The starting design was a nanobody that had no settled position on its target, endoribonuclease RegB of phage T4: it could not be placed on the enzyme with any confidence. All structures and changes in binding described here were computed, and none was measured at the bench.

Target sequence: MTINTEVFIRRNKLRRHFESEFRQINNEIREASKAAGVSSFHLKYSQHLLDRAIQREIDETYVFELFHKIKDHVLEVNEFLSMPPRPDIDEDFIDGVEYRPGRLEITDGNLWLGFTVCKPNEKFKDPSLQCRMAIINSRRLPGKASKAVIKTQ

Starting nanobody: EVQLLESGGGEVQPGGSLRLSCAASGFIISKRMMSWYRQAPGKQREWVSVINPDGSINYAESVKGRFTISRDNAKNTLYLQMSSLRAEDTAVYYCAKFGFKGYSFRYYWGQGTLVTVKP

Co-folded model of the target and the binder:
């Protein structure tokens, strides 16, 4: 079981690294949001993203570099989060209201991070975005109206 | 079509007061984060104040205690009440709205209104 032990150790080491980096990133976002006079937000990673780093399918250092740039875009993220969520049924739609897209993507033109809004919880004050996707694709188009895109460059 | 039209600028003595207005059309201001920015000659545009949909308000440190942002939802109009004006407040003042046009993030700006604080 030596291979299983090495994977377990790597998983725990990477999990601690992710927690430390996201603590830093979220501190940066909190400070930038305060300076810009807007509500803050909190970024989370998904288990899938961590698993891909454990399996060496992504360059987590490059992923963290892009996450650290999000502090420069807190106004854009805050505007996305302030949009009304889409109703579940047609009767609740209000004419003239621009509803929040289901997804937010943040990119430097090469690396693309995909986020979904976490369901509100009465115990959490700040809204949360969970990163569910990290892909490299310098030819990726912004896509469909079902998502919003923030470009860091 | 989103339109923002600033008014209320003019010349004022140091220590004086002005009230800026921003008439909005094409969207509902109470549903959006609305901001005031200003740009002095030769300088970058800088943030002044914001009012959020939930009514929370923030100010740049340089204007805190002197400026008051507000809105009149019935008139779809944003205001900036400026008092205790100083020479460094001389600038073109802009109201701003953010949003997504399709999937691209955008700022929408008015034409601006000039505030001059005389020596």
């Amino acid at each position: 079981m030596t291979i299983n032990t090495e994977v377990f150790i790597r998983r725990n080491k990477l999990r601690r690294h992710f927690e430390s980096e996201f603590r830093q990133i979220n501190n940066e976002i909190r400070e930038a949001s305060k300076a810009a006079g807007v509500s803050s937000f909190h970024l989370k990673y998904s288990q899938h993203l961590l698993d891909r780093a454990i399996q060496r399918e992504i360059d987590e250092t490059y992923v963290f570099e892009l996450f650290h740039k999000i502090k420069d875009h807190v106004l854009e993220v805050n505007e996305f989060l302030s949009m009304p969520p889409r109703p579940d049924i047609d009767e609740d739609f209000i004419d003239g209201v621009e509803y929040r897209p289901g997804r937010l993507e943040i990119t430097d033109g090469n690396l693309w991070l995909g986020f979904t809004v976490c369901k509100p919880n009465e115990k959490f004050k700040d809204p949360s975005l969970q990163c569910r996707m990290a892909i490299i694709n310098s030819r990726r188009l912004p896509g469909k109206a079902s998502k919003a895109v923030i470009k860091t460059q | 079509e989103v339109q923002l039209l600033e008014s209320g600028g003019g010349e004022v003595q140091p220590g004086g007061s002005l009230r800026l207005s921003c008439a909005a059309s094409g969207f509902i201001i109470s549903k959006r984060m609305m901001s005031w920015y200003r740009q002095a000659p030769g300088k970058q545009r800088e943030w002044v104040s914001v009012i959020n949909p939930d009514g929370s308000i923030n100010y740049a440190e340089s204007v805190k205690g002197r400026f008051t942002i507000s809105r009149d939802n019935a008139k779809n109009t944003l205001y900036l009440q400026m008092s205790s004006l100083r020479a460094e407040d001389t600038a073109v003042y802009y109201c701003a709205k953010f949003g997504f046009k399709g999937y691209s993030f955008r700022y929408y700006w008015g034409q601006g209104t000039l505030v001059t604080v005389k020596p």

Residues are numbered sequentially along each chain, without an antibody numbering scheme. Every swap was made in the nanobody, and residues of RegB are marked as the target's. Each candidate was built from, and compared with, the best design so far, called the reference.

The first candidate, F98Y/F105W, altered two phenylalanines in CDR3, the third binding loop, neither of which had a known partner. It was computed to be unfavorable, and the nanobody still lacked a reliable placement. Keeping both positions aromatic while adding a hydroxyl at one and a second ring at the other had not helped.

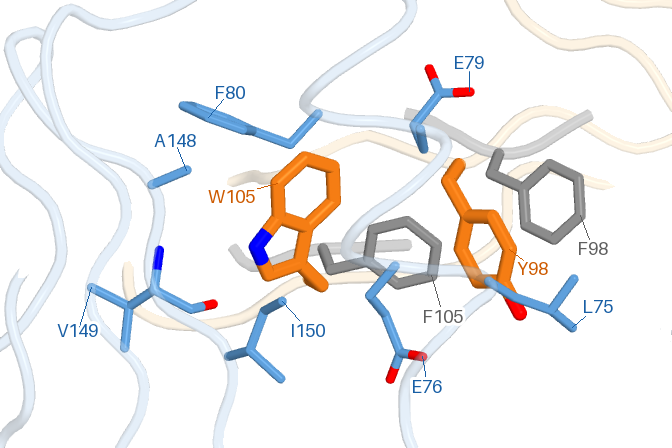
F98Y/F105W near target L75, E76, E79, F80 and V149, with old side chains in gray, new ones in orange and target residues in blue. The close-ups each come from a single predicted structure, whose polar contacts are dashed; the discussion ignores those that don't recur across predictions.

V50N/Y103F made a CDR2 valine polar and took the hydroxyl off a CDR3 tyrosine, again with no contacts to go on. The pair was computed to be about neutral, so the start remained the reference. The pose stayed uncertain, and two harmless swaps could not be told from two that cancelled.

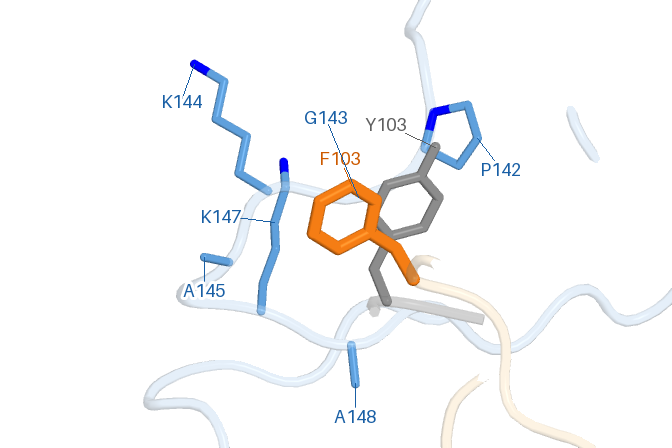
Y103F beside the target stretch from P142 to A148.

In G99R/Y103V, a CDR3 glycine gained a long, positive side chain and the tyrosine shrank to a branched aliphatic one. The computed effect was unfavorable. No dependable interface emerged to show whether the added charge, the lost flexibility or the missing ring mattered.

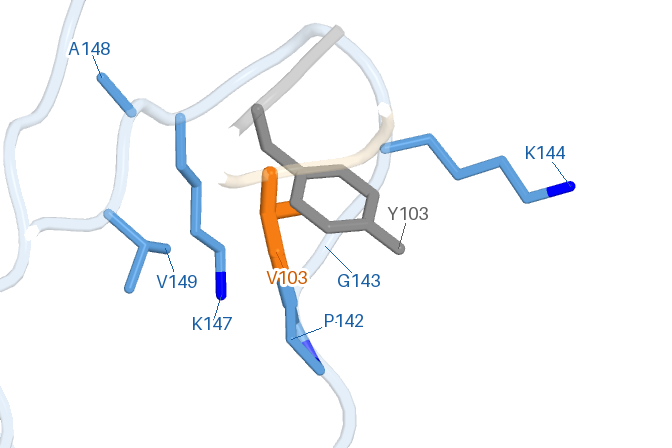
Y103V with target P142, G143, K147 and V149.

R32N/K101D removed a positive charge from CDR1 and reversed another in CDR3. This was computed to be unfavorable. A less positive binding face might suit RegB poorly, but with the nanobody still unplaced, that was only a guess.

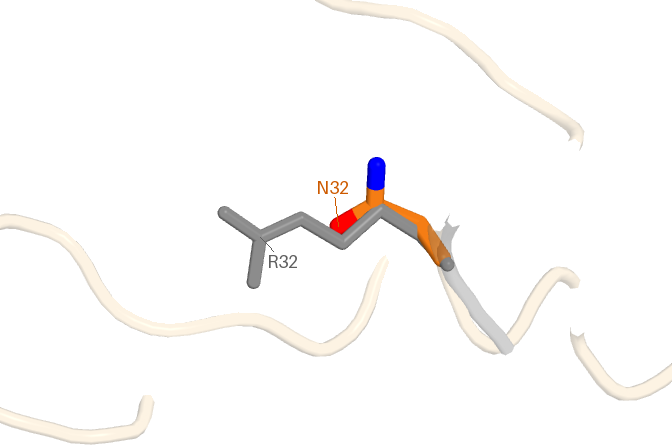
R32N, with the old binder laid onto the new pose and no target residue close enough to draw.

Next, M33T/F105N exchanged large hydrophobic residues in CDR1 and CDR3 for smaller polar ones. The calculation found this unfavorable and gave no trustworthy pose. The loops may have lost nonpolar surface that they could otherwise bury.

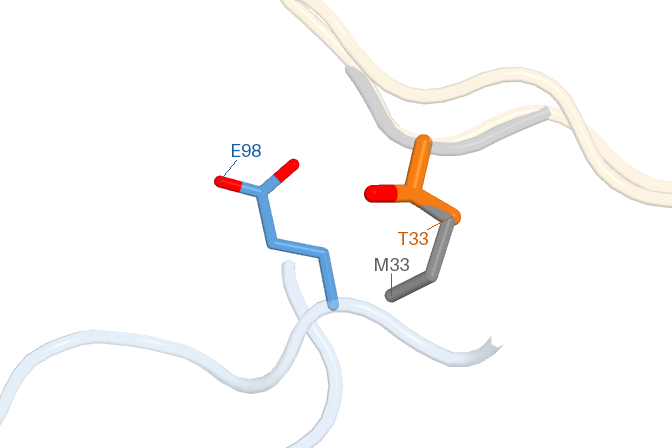
M33T and target E98, with the old binder superimposed on the new pose.

G99H/F100K changed two CDR3 neighbors, adding a ring where there had been no side chain and replacing a phenyl group with a charged chain. It was computed to be unfavorable. The placement remained too doubtful to supply a reason.

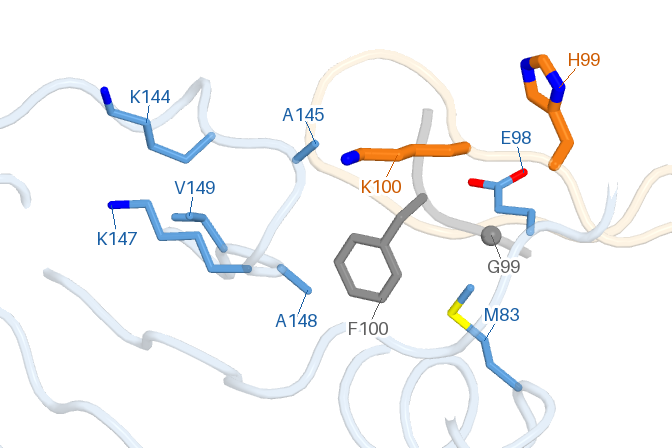
G99H/F100K near target M83, E98, K147 and A148.

R32N/Y103G combined the loss of the CDR1 arginine with complete removal of the tyrosine side chain. Predicted binding hardly moved. Since neither design had a definite pose, this said little about what those residues could do in a formed interface.

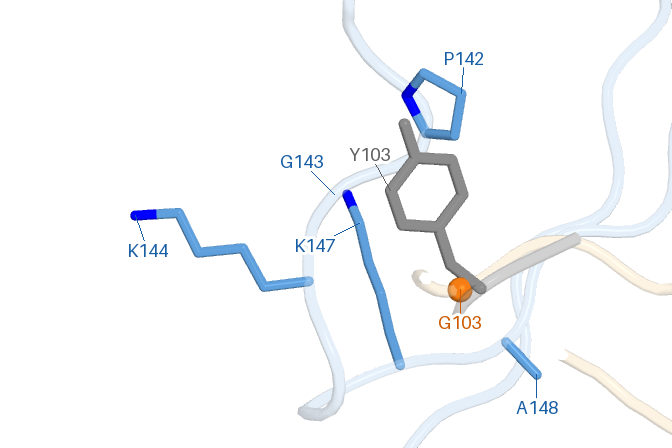
Y103G alongside target P142, G143, K144, K147 and A148.

F100M/F105R replaced two CDR3 rings with flexible chains, one nonpolar and one positive. The result was computed to be unfavorable, with no reliable contacts to explain it. The starting design was still the reference.

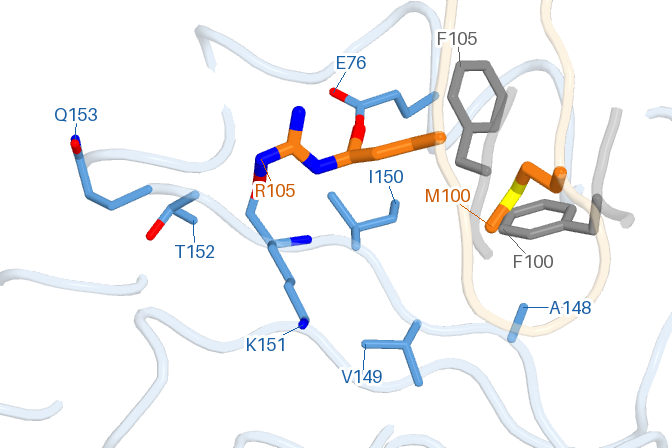
F100M/F105R with target E76 and the segment from A148 to Q153.

F98V, made alone, reduced a CDR3 phenylalanine with no assignable partners to a compact valine. It was computed to be strongly favorable and became the reference. The nanobody now took a definite position, with V98 resting against L75, E76 and E79 on a target helix. Valine can cover a leucine and the nonpolar stems of glutamates while taking little room, so it probably let the loop settle against the helix more easily than the ring had.

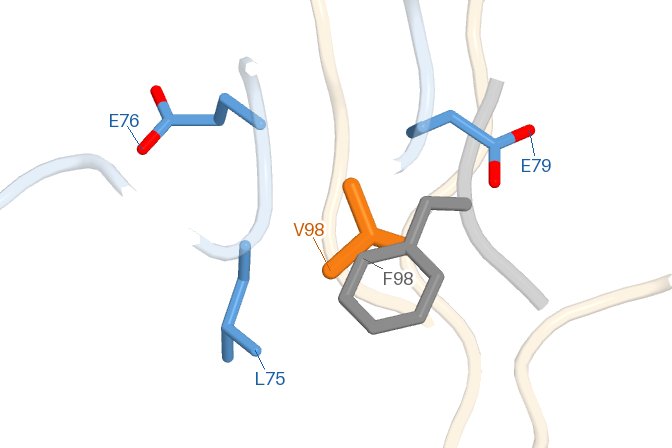
F98V against target L75, E76 and E79.

On this background, Y103F removed the hydroxyl from a tyrosine that lay against target P142, G143, K147 and V149 and shared a backbone hydrogen bond with V149. The swap was computed to be roughly neutral and was not kept. F103 gave up the packing on target V149 but retained the other contacts and the hydrogen bond. The hydroxyl therefore seemed dispensable, as it plays no part in a bond between backbones.

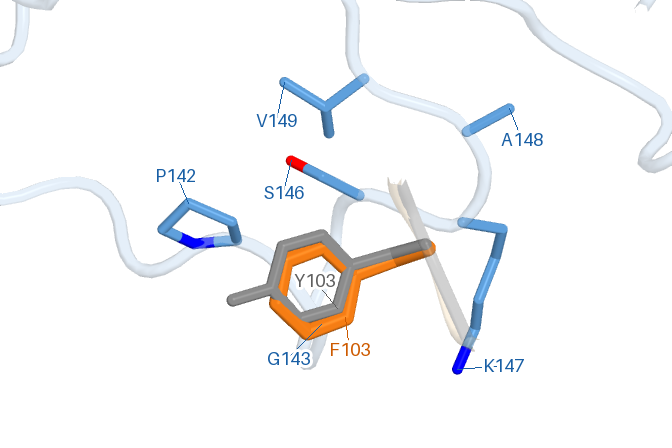
Y103F among target P142, G143, K147 and V149.

N52L/Y107R changed two hydrogen-bonding residues. N52 in CDR2 had bonded to the backbone of target G37, while Y107 in CDR3 had leaned on target L75 and E76 and bonded to the latter. The pair was computed to be strongly unfavorable, and the defined pose was lost. Arginine might seem a natural partner for a glutamate, but it may have been a poor substitute for a ring lying on the helix. The two swaps' shares of the loss could not be separated.

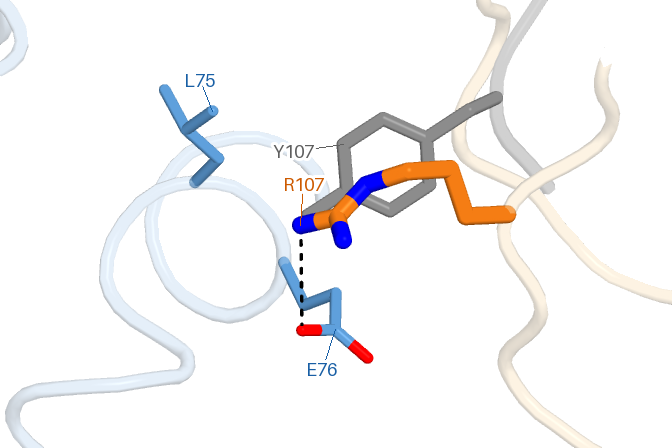
Y107R next to target L75 and E76.

P53S/F100L involved a CDR2 proline touching target S82 and a CDR3 phenylalanine touching target M83, P101 and A148. Computed to be slightly favorable, it became the reference. Both new residues kept those partners. Elsewhere, binder N52 gained contact with target V38 and a hydrogen bond to the backbone of target S39, and binder F105 reached target A148. A freer CDR2 backbone or a smaller hydrophobic residue at 100 may have allowed a closer fit, though neither swap was tested alone.

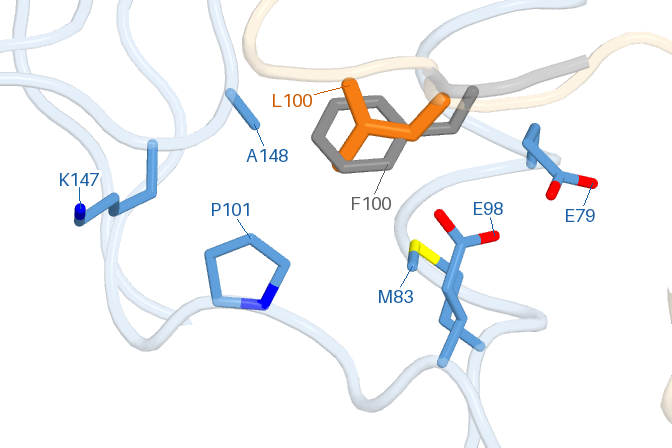
F100L surrounded by target M83, P101 and A148.

N52L/F105M replaced that asparagine, now against target V38 and S39, along with a ring lodged between the target's helix (E76, E79, F80) and strands (L104, A148, V149, I150). The computed outcome was unfavorable. L52 touched only target V38, and M105 lost target L104, although it gained a backbone hydrogen bond with target V149. Binder M33 and S53 also lost contacts. A flexible methionine plausibly filled the hydrophobic site less well than a flat ring, but the CDR2 swap could also have contributed.

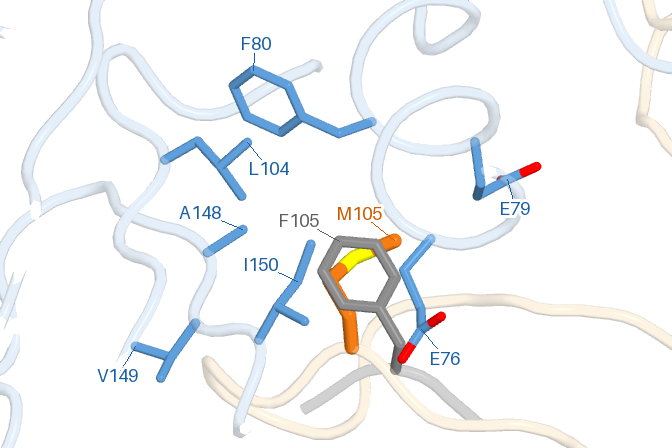
F105M amid target E76, E79, F80, L104 and I150.

K31S shortened a CDR1 lysine that only grazed target S82. It made no appreciable computed difference, and the reference stood. Serine was just as marginal a contact, while binder Y103 and Y107 slipped off target G143 and L75, respectively. Position 31 appeared to lie at the rim, where its charge counted for little.

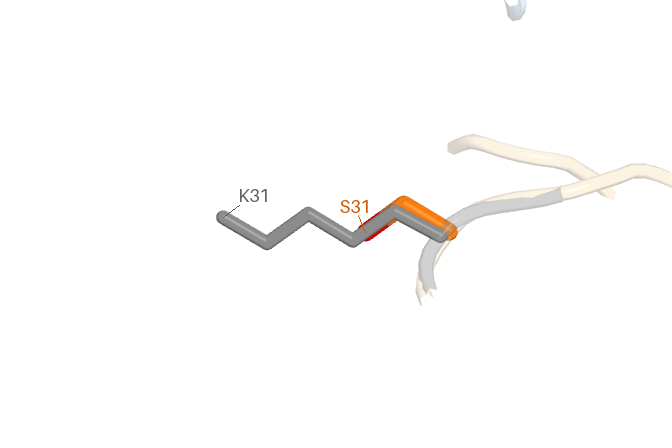
K31S, with no target residue near enough to be shown.

V98F/Y103M restored the ring at 98, where valine was touching target E76 and E79, and replaced the tyrosine lying on target P142, G143 and V149. This candidate was computed to be unfavorable. F98 contacted target L75, E76 and E79, and M103 kept the tyrosine's partners and backbone bond while adding target K147. CDR1, however, rearranged its contacts: F27 and I28 met target E98 and G96, while M33 left target V38, L75 and N78. Bulk at 98 may have tilted the nanobody, which would agree with the result for F98V alone, although a cost from M103 could not be excluded.

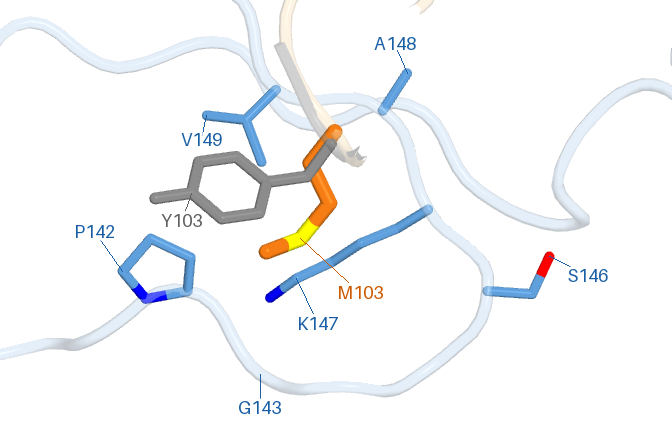
Y103M beside target P142, G143, K147 and V149.

N52Y put a large aromatic residue in place of the asparagine that touched target V38 and S39 and bonded to the S39 backbone. The swap was computed to be unfavorable. Tyrosine kept that bond and added others to target S39 and N78, but lost the packing. Binder R32 switched its salt bridge from target E79 to E98, and binder M33 came away from target V38 and L75. The extra hydrogen bonds apparently did not repay the disturbance of fitting in the ring.

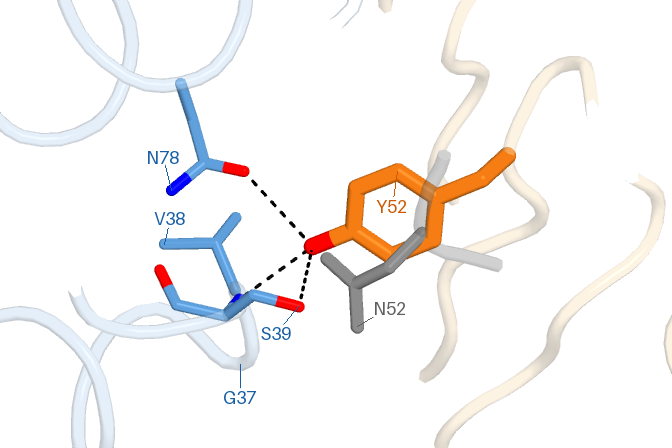
N52Y with target G37, V38, S39 and N78.

G102Q added a polar side chain to a CDR3 glycine that merely brushed target K147. It was computed to be essentially neutral and was not carried forward. Glutamine engaged that lysine no further. Framework residue W47 gained target A35, while binder F105 lost target L104 and binder N52 lost its contact with target V38 and its bond to S39. Either these changes balanced, or those particular contacts were worth little.

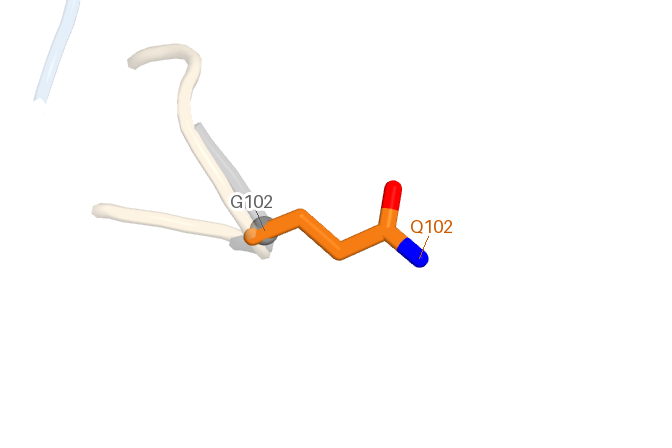
G102Q, with no target residue within drawing distance.

N58D/G99K introduced two charges. N58 in CDR2 had rested on target G37 and hydrogen-bonded to its backbone, and G99 had made only glancing contact with target E79. The combination was computed to be highly unfavorable, leaving no credible pose. Aspartate cannot donate a hydrogen bond to a backbone carbonyl as asparagine can, and lysine may have crowded a part of CDR3 suited to glycine. Either could account for the loss.

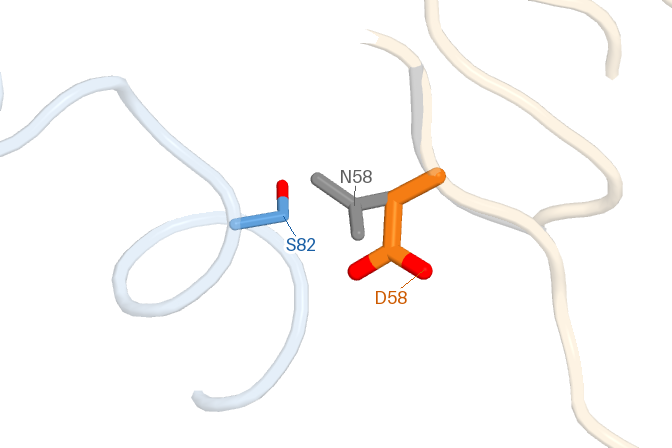
N58D and target S82, with the old binder overlaid on the new pose.

M33P/N52L changed a CDR1 methionine that spanned target V38, L75, N78 and E79, together with the asparagine that touched target V38 and S39 and bonded to the S39 backbone. The pair was computed to be favorable and became the reference. P33 sat against target S82, and L52 covered target V38 and S39 without the hydrogen bond. Because M33 and residue 52 had both touched target V38, the shorter proline may have left room for leucine, or it may have steadied CDR1. N52L had also appeared in two unfavorable pairs, and neither swap was tried alone, so the gain belonged to the combination.

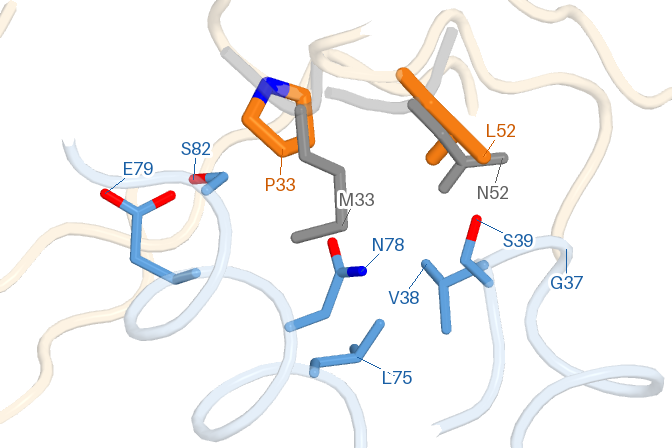
M33P/N52L near target V38, S39, L75, N78, E79 and S82.

This candidate was the best of the series. It carried M33P/N52L/P53S/F98V/F100L, had a confidently modelled interface, and was computed to be far more favorable than the start.

Final nanobody: EVQLLESGGGEVQPGGSLRLSCAASGFIISKRPMSWYRQAPGKQREWVSVILSDGSINYAESVKGRFTISRDNAKNTLYLQMSSLRAEDTAVYYCAKVGLKGYSFRYYWGQGTLVTVKP

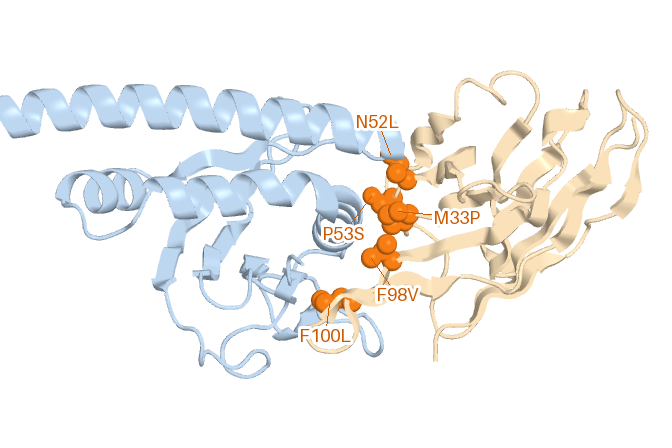
The whole final complex, with RegB in pale blue, the nanobody in pale orange and the side chains that differ from the start as orange spheres.

Taken together, the predictions favored a binder whose CDR3 covered the target helix around L75 to F80 and the neighboring strand at A148 to I150. The clearest preference was for compact valine over phenylalanine at binder position 98. Binder F105 bridged helix and strand, and every candidate that replaced it fared worse, though always with a second swap present. Leucine at 100 supplied a moderate hydrophobic side chain for target M83, P101 and A148. Binder Y103 paired its backbone with target V149 and laid its ring on the adjoining loop, where phenylalanine served about equally well.

Polar contacts bordered this modelled core. Binder R32 and K97 formed salt bridges with target E79, R32 also bonded to target S82, and Y107 offered a ring to target L75 and a hydrogen bond to target E76. Binder W47, V50 and N58 gathered around target G37, with the asparagine bonding to its backbone. Small residues at 33 and 53 met target S82, and leucine at 52 suited target V38 and S39 when accompanied by proline at 33.

The predictions argued against large aromatic residues at binder positions 98 and 52. Less directly, since the evidence came from paired swaps, they argued against large side chains in place of G99 and against charges at 58, 100, 105 or 107. The swaps tried at rim positions 31 and 102 offered nothing. What they favored was a snug hydrophobic center, with positive side chains beside target E79 and hydrogen bonds to the target's exposed backbone.